The target is a type II toxin-antitoxin system RelE/ParE family toxin from Nisaea.

Target sequence: MKWRLEIDARAAKELRTFPADIKARILRIGELLTEFGPENVGQPHVRHLKDKLWEIRASGRDGIGRALYFITEGRRIVILSVFIKKTRKAPDRETAKAIKRMLDHG

Starting nanobody, numbered sequentially along the chain: QVQLVESGGGLVQAGGSLRLSCAASGNIPDNYKMGWYRQTPGSQRELVATITTYSGDTAGNTNYVDSVKGRFTISGDNAKNTVYLQMSSLKPEDTAVYYCNLRRLVVRPGEDPDYWGQGTQVTVSS

Predicted structure:
């Protein structure tokens, strides 16, 4: 059975502005999630944040890309928000944004 | 829009070789997976081999179904957005229609990630 990586339209707009190396690394980790299943991919690539929310962590030359995602019915992995931050903590703003978008996807 | 054009199929005796080519054109994404699938009448389309391309990478990740390991080799030319399948030591059970696929690594909900070629027949006679 095949896993599918999807992206919220608003997150897709956010991702378009990322440096190419960070974008490629996010998608490389997304490929691991779809190839092996999300239960078989762990640190340092992904971390559980809270409830249904997970984080891809992708290091590039000029920062750490973050993609917040959840797993939903139909073997779908949905990226809800993306950002680049110097710190390891996801900002409360980005977490709240991802949770709101998650509710739009059911 | 992505269009895929396959070539290189045909009739070959068991033990022989063929090289399939698939050229992608149109709005090619920066990060994608290309590969080959095959199908016999009455069966589902089966994965044969894939190669994943990331923006700026120098080597792709390859994957093969067990039945072709050691006999088939997938390779790519990123400058031409083209993948090749070198098939060696062909067996009658390799007879199938071979389809080129380009899969977007991420899509919007409801979008189909896959583009398919029209297929090329490979027939291996004993």
């Amino acid at each position: 059975m095949k896993w599918r990586l999807e992206i919220d339209a608003r997150a897709a707009k956010e991702l378009r502005t990322f440096p190419a190396d960070i974008k490629a690394r996010i998608l490389r980790i997304g490929e691991l999630l779809t190839e092996f299943g999300p239960e078989n991919v762990g640190q340092p690539h992904v971390r559980h944040l809270k409830d249904k929310l997970w984080e891809i962590r992708a290091s590039g030359r000029d920062g750490i890309g973050r993609a917040l995602y959840f797993i939903t019915e139909g073997r779908r992995i949905v990226i809800l928000s993306v950002f680049i931050k110097k710190t390891r903590k996801a900002p409360d703003r980005e977490t709240a944004k991802a949770i709101k978008r998650m509710l739009d996807h059911g | 829009q992505v269009q895929l054009v396959e070539s290189g199929g045909g009739l070959v005796q068991a033990g022989g070789s063929l090289r399939l080519s698939c050229a992608a054109s149109g709005n090619i994404p920066d990060n994608y997976k290309m590969g080959w699938y095959r199908q016999t009448p009455g069966s589902q389309r089966e994965l044969v081999a894939t190669i994943t391309t990331y923006s700026g990478d120098t080597a792709g990740n390859t994957n093969y179904v067990d039945s072709v390991k050691g006999r088939f080799t997938i390779s790519g030319d990123n400058a031409k957005n083209t993948v090749y399948l070198q098939m060696s030591s062909l067996k009658p059970e390799d007879t199938a229609v071979y389809y080129c696929n380009l899969r977007r690594l991420v899509v919007r909900p409801g979008e189909d990630p896959d583009y398919w070629g029209q297929g090329t027949q490979v027939t291996v006679s004993s």

All structures and outcomes here are computed predictions, not laboratory measurements.

## Step 1: S55P

Does S55P, in the binder's CDR2, leave binding unchanged?

Prediction: No, binding goes up. Serine only grazes the target's A20 and A24, whereas proline rests against A20, K23, A24 and L27 on a target helix. Its compact, nonpolar ring probably suits the surface around these small alanines. The variant becomes the current lead.

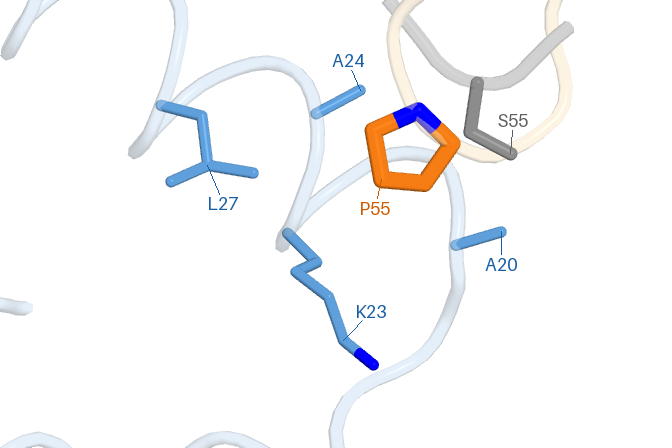
S55P beside target A20, K23, A24 and L27, with the old side chain gray, the new one orange and target residues blue. Each close-up shows one of several predicted models, with close polar atoms joined by dashes; the text goes by what most predictions agree on, which may be fewer bonds.

## Step 2: Y54F

Does Y54F, also in CDR2, strengthen, weaken or preserve binding?

Prediction: It weakens binding. Phenylalanine still lies against the target's A24, L27 and R28, but lacks the hydroxyl that hydrogen-bonds to E31. The binder's P55 also loses much of its packing, suggesting that this bond helps seat the loop. Y54 stays.

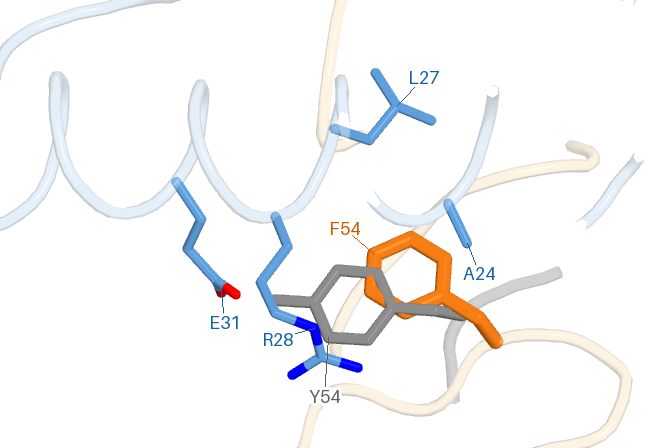
Y54F with target A24, L27, R28 and E31.

## Step 3: K33L

Would K33L, in CDR1, make the binder better?

Prediction: Probably not; it looks far worse. Lysine forms a salt bridge with the target's E31, which neutral leucine cannot replace. The variant has no reliable modelled placement, plausibly because that charge pair is an anchor. K33 stays.

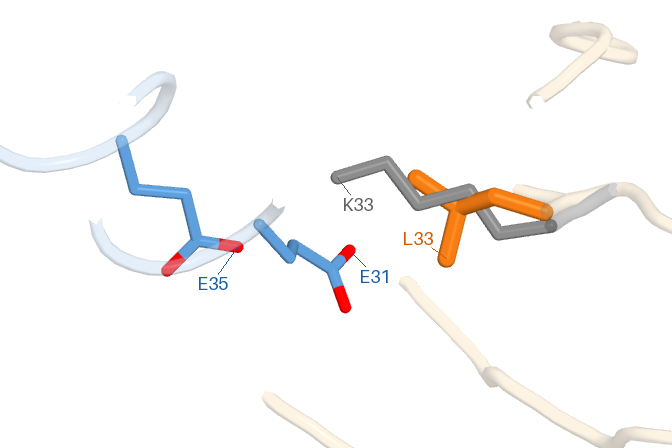
K33L laid onto the earlier design's pose, with target E31 and E35.

## Step 4: R103N and G110R

Does the variant with R103N and G110R, both in CDR3, enhance binding?

Prediction: No, it sharply reduces binding. In the current lead, R103 hydrogen-bonds to the backbone of target W3, despite the nearby positive K2, and G110's backbone bonds to target E6. The variant's position is uncertain. Shortening the arginine or losing glycine's flexibility could be responsible, and neither substitution is kept.

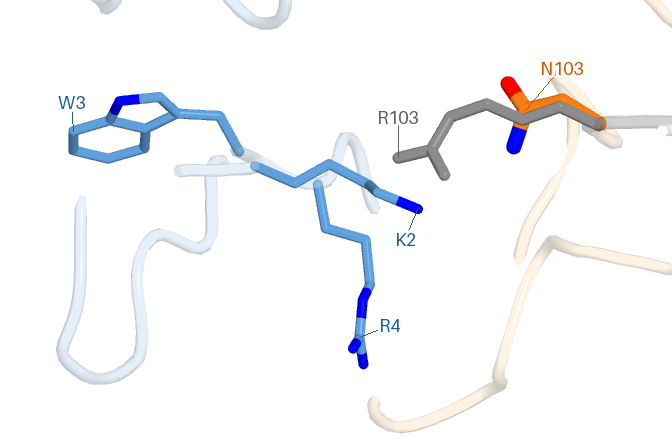
R103N laid onto the earlier design's pose, with target K2, W3 and R4.

## Step 5: Y54H and V106I

Do Y54H in CDR2 and V106I in CDR3 leave binding unchanged?

Prediction: No, binding drops steeply, with no dependable pose. Histidine is shorter than tyrosine and may fail to reach the target's E31. Isoleucine adds a carbon where valine contacts the target's L5, E6 and I7. This step cannot separate their effects, and the pair is dropped.

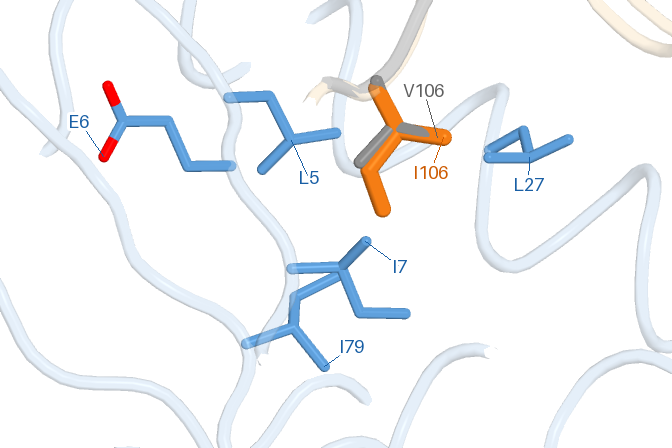
V106I with target L5, E6, I7, L27 and I79.

## Step 6: L105D

Is L105D, in CDR3, likely to strengthen, weaken or preserve binding?

Prediction: It weakens binding greatly. Leucine makes a hydrophobic contact with the target's L27. Aspartate would bring a negative charge to that greasy spot, near the acidic E31, which may explain why no convincing complex emerges. L105 stays.

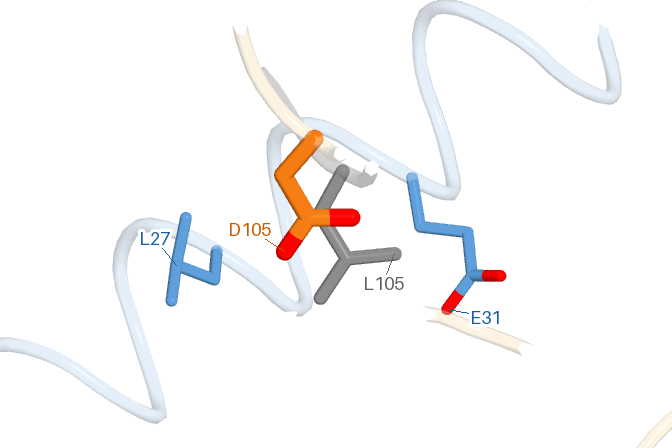
L105D laid onto the earlier design's pose, with target L27 and E31.

## Step 7: P113Q

Would P113Q, in CDR3, improve the binder?

Prediction: Probably, yes. Proline leans on the target's R4, while glutamine only brushes W3, R4 and L5, so its own contacts do not explain the gain. The binder's V107 picks up contact with target E6; perhaps removing proline lets the loop settle better. Q113 joins P55 in the current lead.

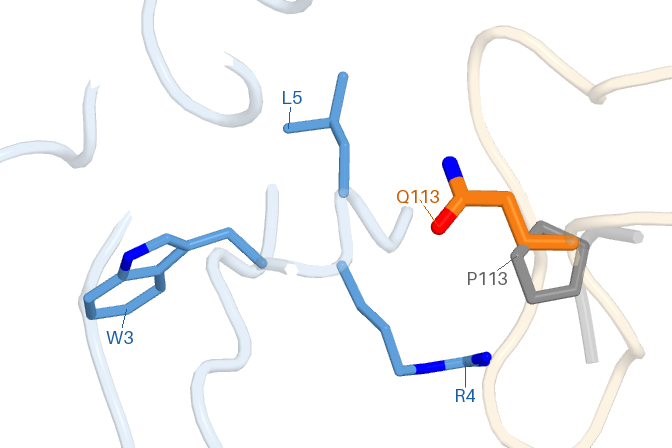
P113Q with target W3, R4 and L5.

## Step 8: R103F and R108D

Do the CDR3 substitutions R103F and R108D enhance binding?

Prediction: No, they reduce it heavily. Both remove positive charges near like charges, the target's K2 and R16. But F103, though still touching K2, loses the hydrogen bond to the target's W3 backbone. D108 gives up contact with target A9 and makes a backbone bond to R4 instead. These losses may outweigh any relief of repulsion. Both arginines stay.

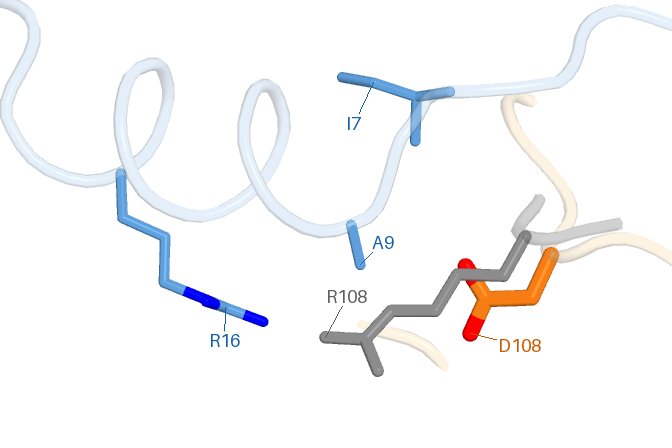
R108D with target I7, A9 and R16.

## Step 9: P55L

Does P55L leave binding unchanged?

Prediction: No, binding falls a long way. Proline fits against the target's A20, K23, A24 and L27, but the leucine variant cannot be placed with confidence. Nonpolar character alone seems insufficient: proline's compact shape or its hold on the backbone probably matters. P55 stays.

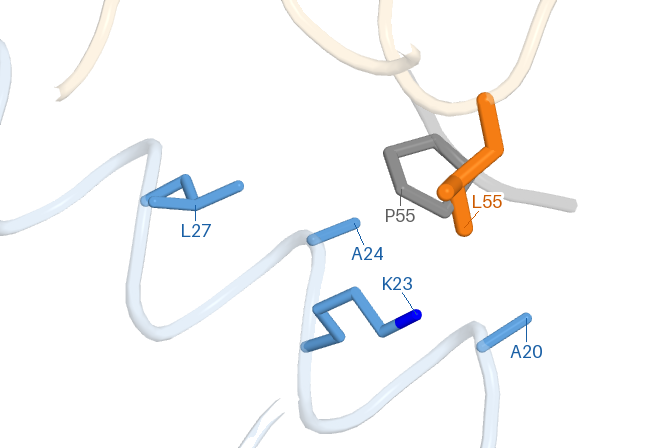
P55L with target A20, K23, A24 and L27.

## Step 10: V106I and V107I

Do V106I and V107I together strengthen, weaken or preserve binding?

Prediction: They strengthen it. I106 keeps contact with the target's L5 and I7 and trades E6 for L27, bridging hydrophobic residues of strand and helix. I107 retains valine's backbone hydrogen bonds to target L5 and I7 and its contact with E6. Slightly larger side chains may fill the space better, though neither earns the credit alone. Both enter the current lead, which also casts suspicion on Y54H in step 5.

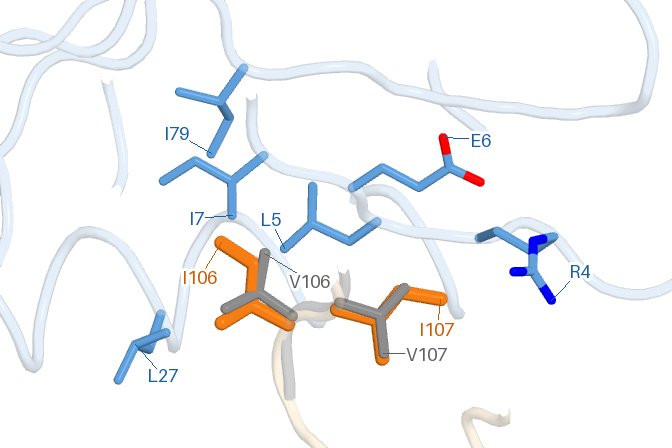
V106I and V107I with target R4, L5, E6, I7, L27 and I79.

## Step 11: Q113R

Would Q113R make the binder better?

Prediction: Probably not; it looks much worse. Where glutamine makes only light contact, arginine bonds to the target's W3 backbone but brings positive charge close to K2. The binder's R108, P109 and E111 lose their contacts with target A9, E6 and R4, respectively, suggesting that the loop is pulled out of place. Q113 stays.

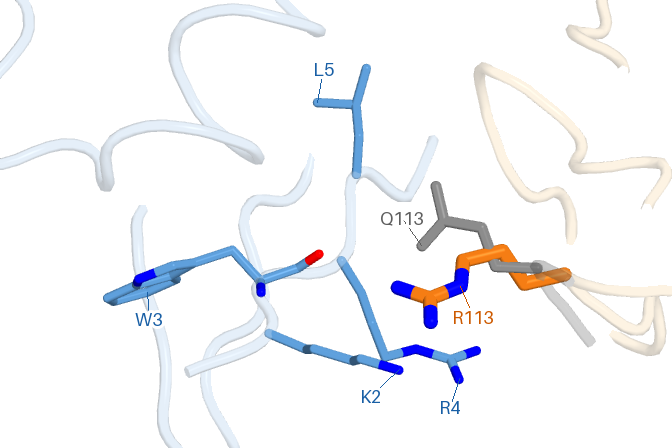
Q113R with target K2, W3, R4 and L5.

## Step 12: Y54F and I106F

Does the variant with Y54F and I106F enhance binding?

Prediction: No, it reduces binding severely and has no trustworthy pose. Y54F removes the hydroxyl that bonds to target E31, while I106F may crowd the target's L5, I7 and L27. Y54F alone cost less in step 2, hinting that the ring at 106 adds harm. Neither is kept.

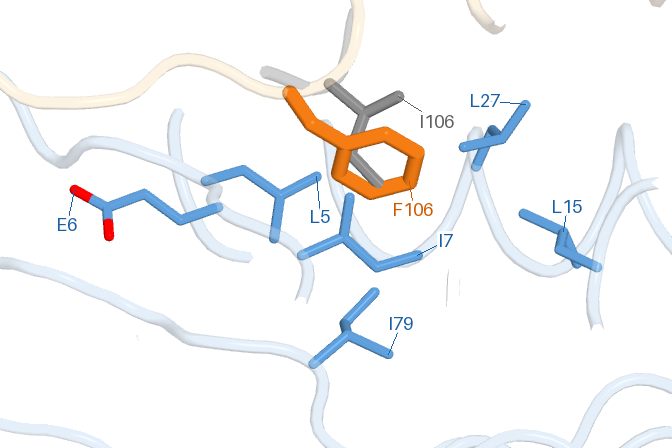
I106F with target L5, E6, I7, L15, L27 and I79.

## Step 13: I106L

Does I106L leave binding unchanged?

Prediction: Yes, essentially unchanged. Leucine contacts the target's L5, I7 and L27 just as isoleucine does. This patch appears to accept either branching pattern in an aliphatic side chain of this size. The current lead keeps I106.

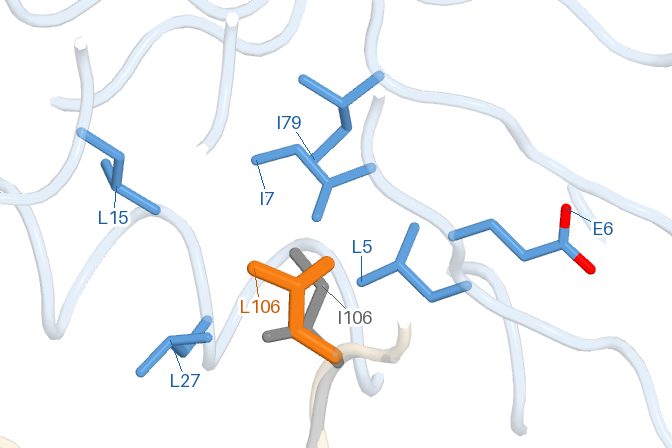
I106L with target L5, E6, I7, L15, L27 and I79.

## Step 14: L105Y

Does L105Y strengthen, weaken or preserve binding?

Prediction: It weakens binding drastically. Leucine now sits against the target's L27 and E31, and with tyrosine the binder's placement becomes unclear. Since aspartate also fared badly, the site probably needs both moderate size and nonpolar character. L105 stays.

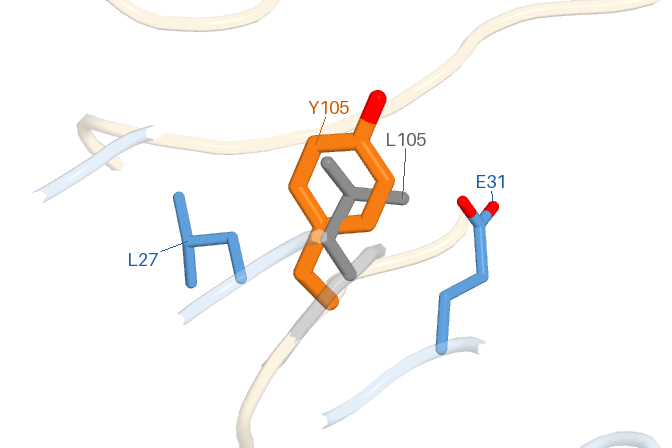
L105Y with target L27 and E31.

## Step 15: Y54F and R108S

Would Y54F with R108S improve the binder?

Prediction: Probably not; it looks worse. F54 keeps its packing but loses the hydrogen bond to target E31. S108 avoids the like charge of target R16, yet leaves A9 and only skims I7. The binder's P109 and E111 also lose their hold on target E6 and R4. Y54F was unfavorable alone, so serine's share is unclear. Both are dropped.

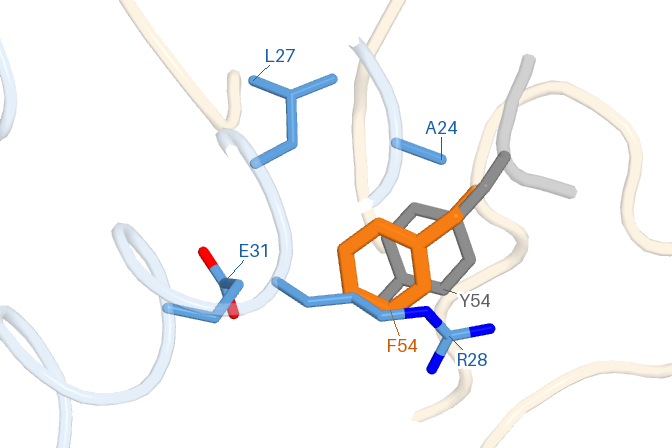
Y54F with target A24, L27, R28 and E31.

## Step 16: Y54D

Does the Y54D variant enhance binding?

Prediction: No, it reduces binding greatly. Tyrosine covers the target's A24, L27, R28 and E31, whereas aspartate makes no consistent contact, and the binder's P55 loses most of its own. Removing the ring and introducing a charge that could repel E31 probably unseats CDR2. Y54 stays.

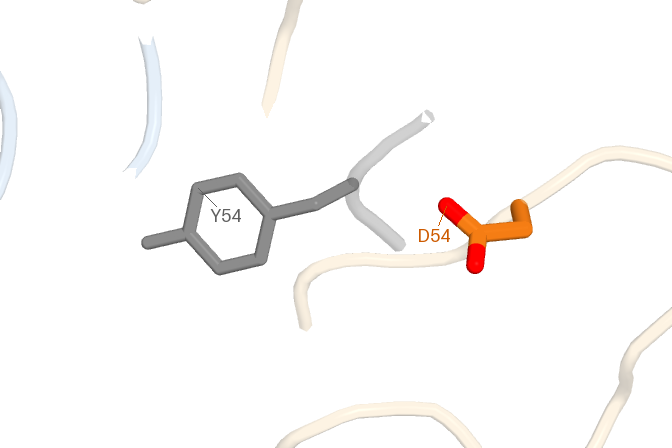
Y54D, with the old binder laid onto the new pose and no target residue near enough to draw.

## Step 17: P55E

Does P55E leave binding unchanged?

Prediction: No, binding goes down. Glutamate forms a salt bridge with the target's K23 but gives up proline's contacts with A20, A24 and L27. The binder's L105 also slips off target L27, and Y54 packs less against E31. An exposed charge pair seems a poor exchange for a close fit. P55 stays.

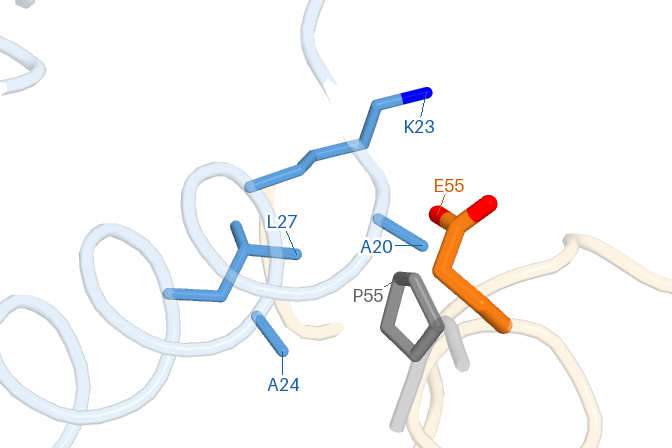
P55E with target A20, K23, A24 and L27.

## Step 18: P55L

With I106 and I107 now present, does P55L strengthen, weaken or preserve binding?

Prediction: It weakens binding greatly, as in step 9. Proline's fit against the target's A20, K23, A24 and L27 again gives way to an uncertain pose. The CDR3 changes do not appear to compensate, so P55 stays.

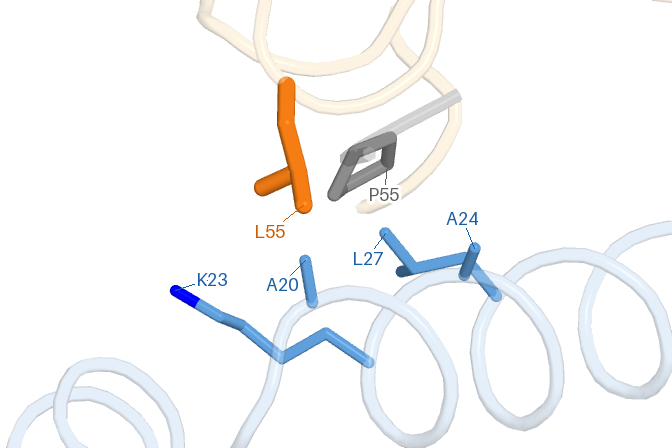
P55L with target A20, K23, A24 and L27.

## Step 19: I106V and I107N

Would I106V with I107N make the binder better?

Prediction: Probably not; it looks far worse, with no reliable placement. Valine shortens the side chain that reaches the target's L5, I7 and L27. Asparagine favors strand geometry less than isoleucine and may disturb the backbone bonds to L5 and I7. Earlier leads tolerated V106, making I107N the likelier cause, though it is not tested alone. Neither is kept.

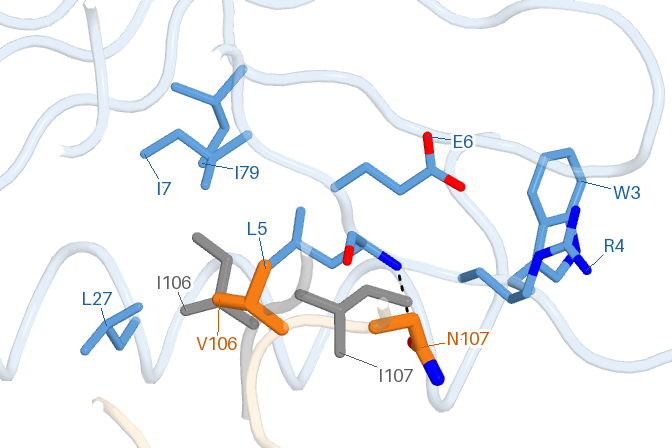
I106V and I107N with target W3, R4, L5, E6, I7, L27 and I79.

## What this target wants

The best design comes from step 10 and carries S55P, V106I, V107I and P113Q. It is predicted to bind far better than the start, with moderate confidence in the modelled interface.

Final sequence: QVQLVESGGGLVQAGGSLRLSCAASGNIPDNYKMGWYRQTPGSQRELVATITTYPGDTAGNTNYVDSVKGRFTISGDNAKNTVYLQMSSLKPEDTAVYYCNLRRLIIRPGEDQDYWGQGTQVTVSS

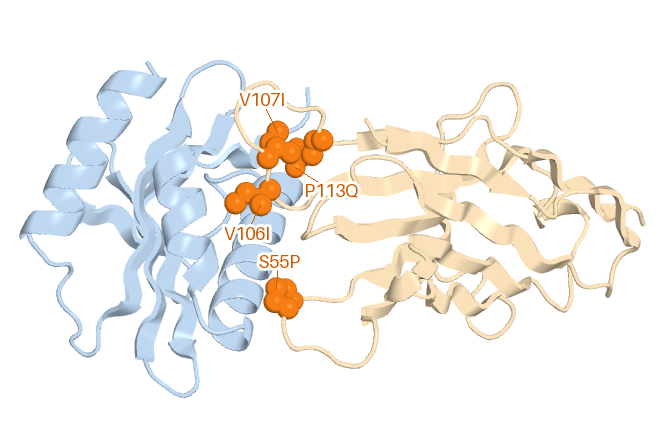
The whole final complex, with the target pale blue, the binder pale orange and side chains that differ from the start as orange spheres.

On the target helix spanning A20 to E35, the predictions favor close packing backed by polar anchors. The binder needs compact proline at 55, leucine at 105 against target L27, and tyrosine at 54, whose ring covers the helix while its hydroxyl bonds to target E31. Its K33 supplies positive charge for target E31 and E35. Binder N31 and N61 also contact target L27 and R28, respectively, but are untested.

On the target strand from R4 to I7, the predictions favor backbone pairing through a beta-branched residue at binder position 107, with isoleucine or leucine at 106 reaching target L5, I7 and L27. Glutamine is preferred at 113. The binder's R103 and R108 are worth retaining despite nearby like charges, although their replacements appear only in pairs.

The predictions argue against acidic residues at binder positions 54, 55 and 105, leucine at 33 or 55, arginine at 113, and aromatic bulk at 105 and probably 106. A new salt bridge or hydrogen bond is not expected to help when it costs the surrounding fit.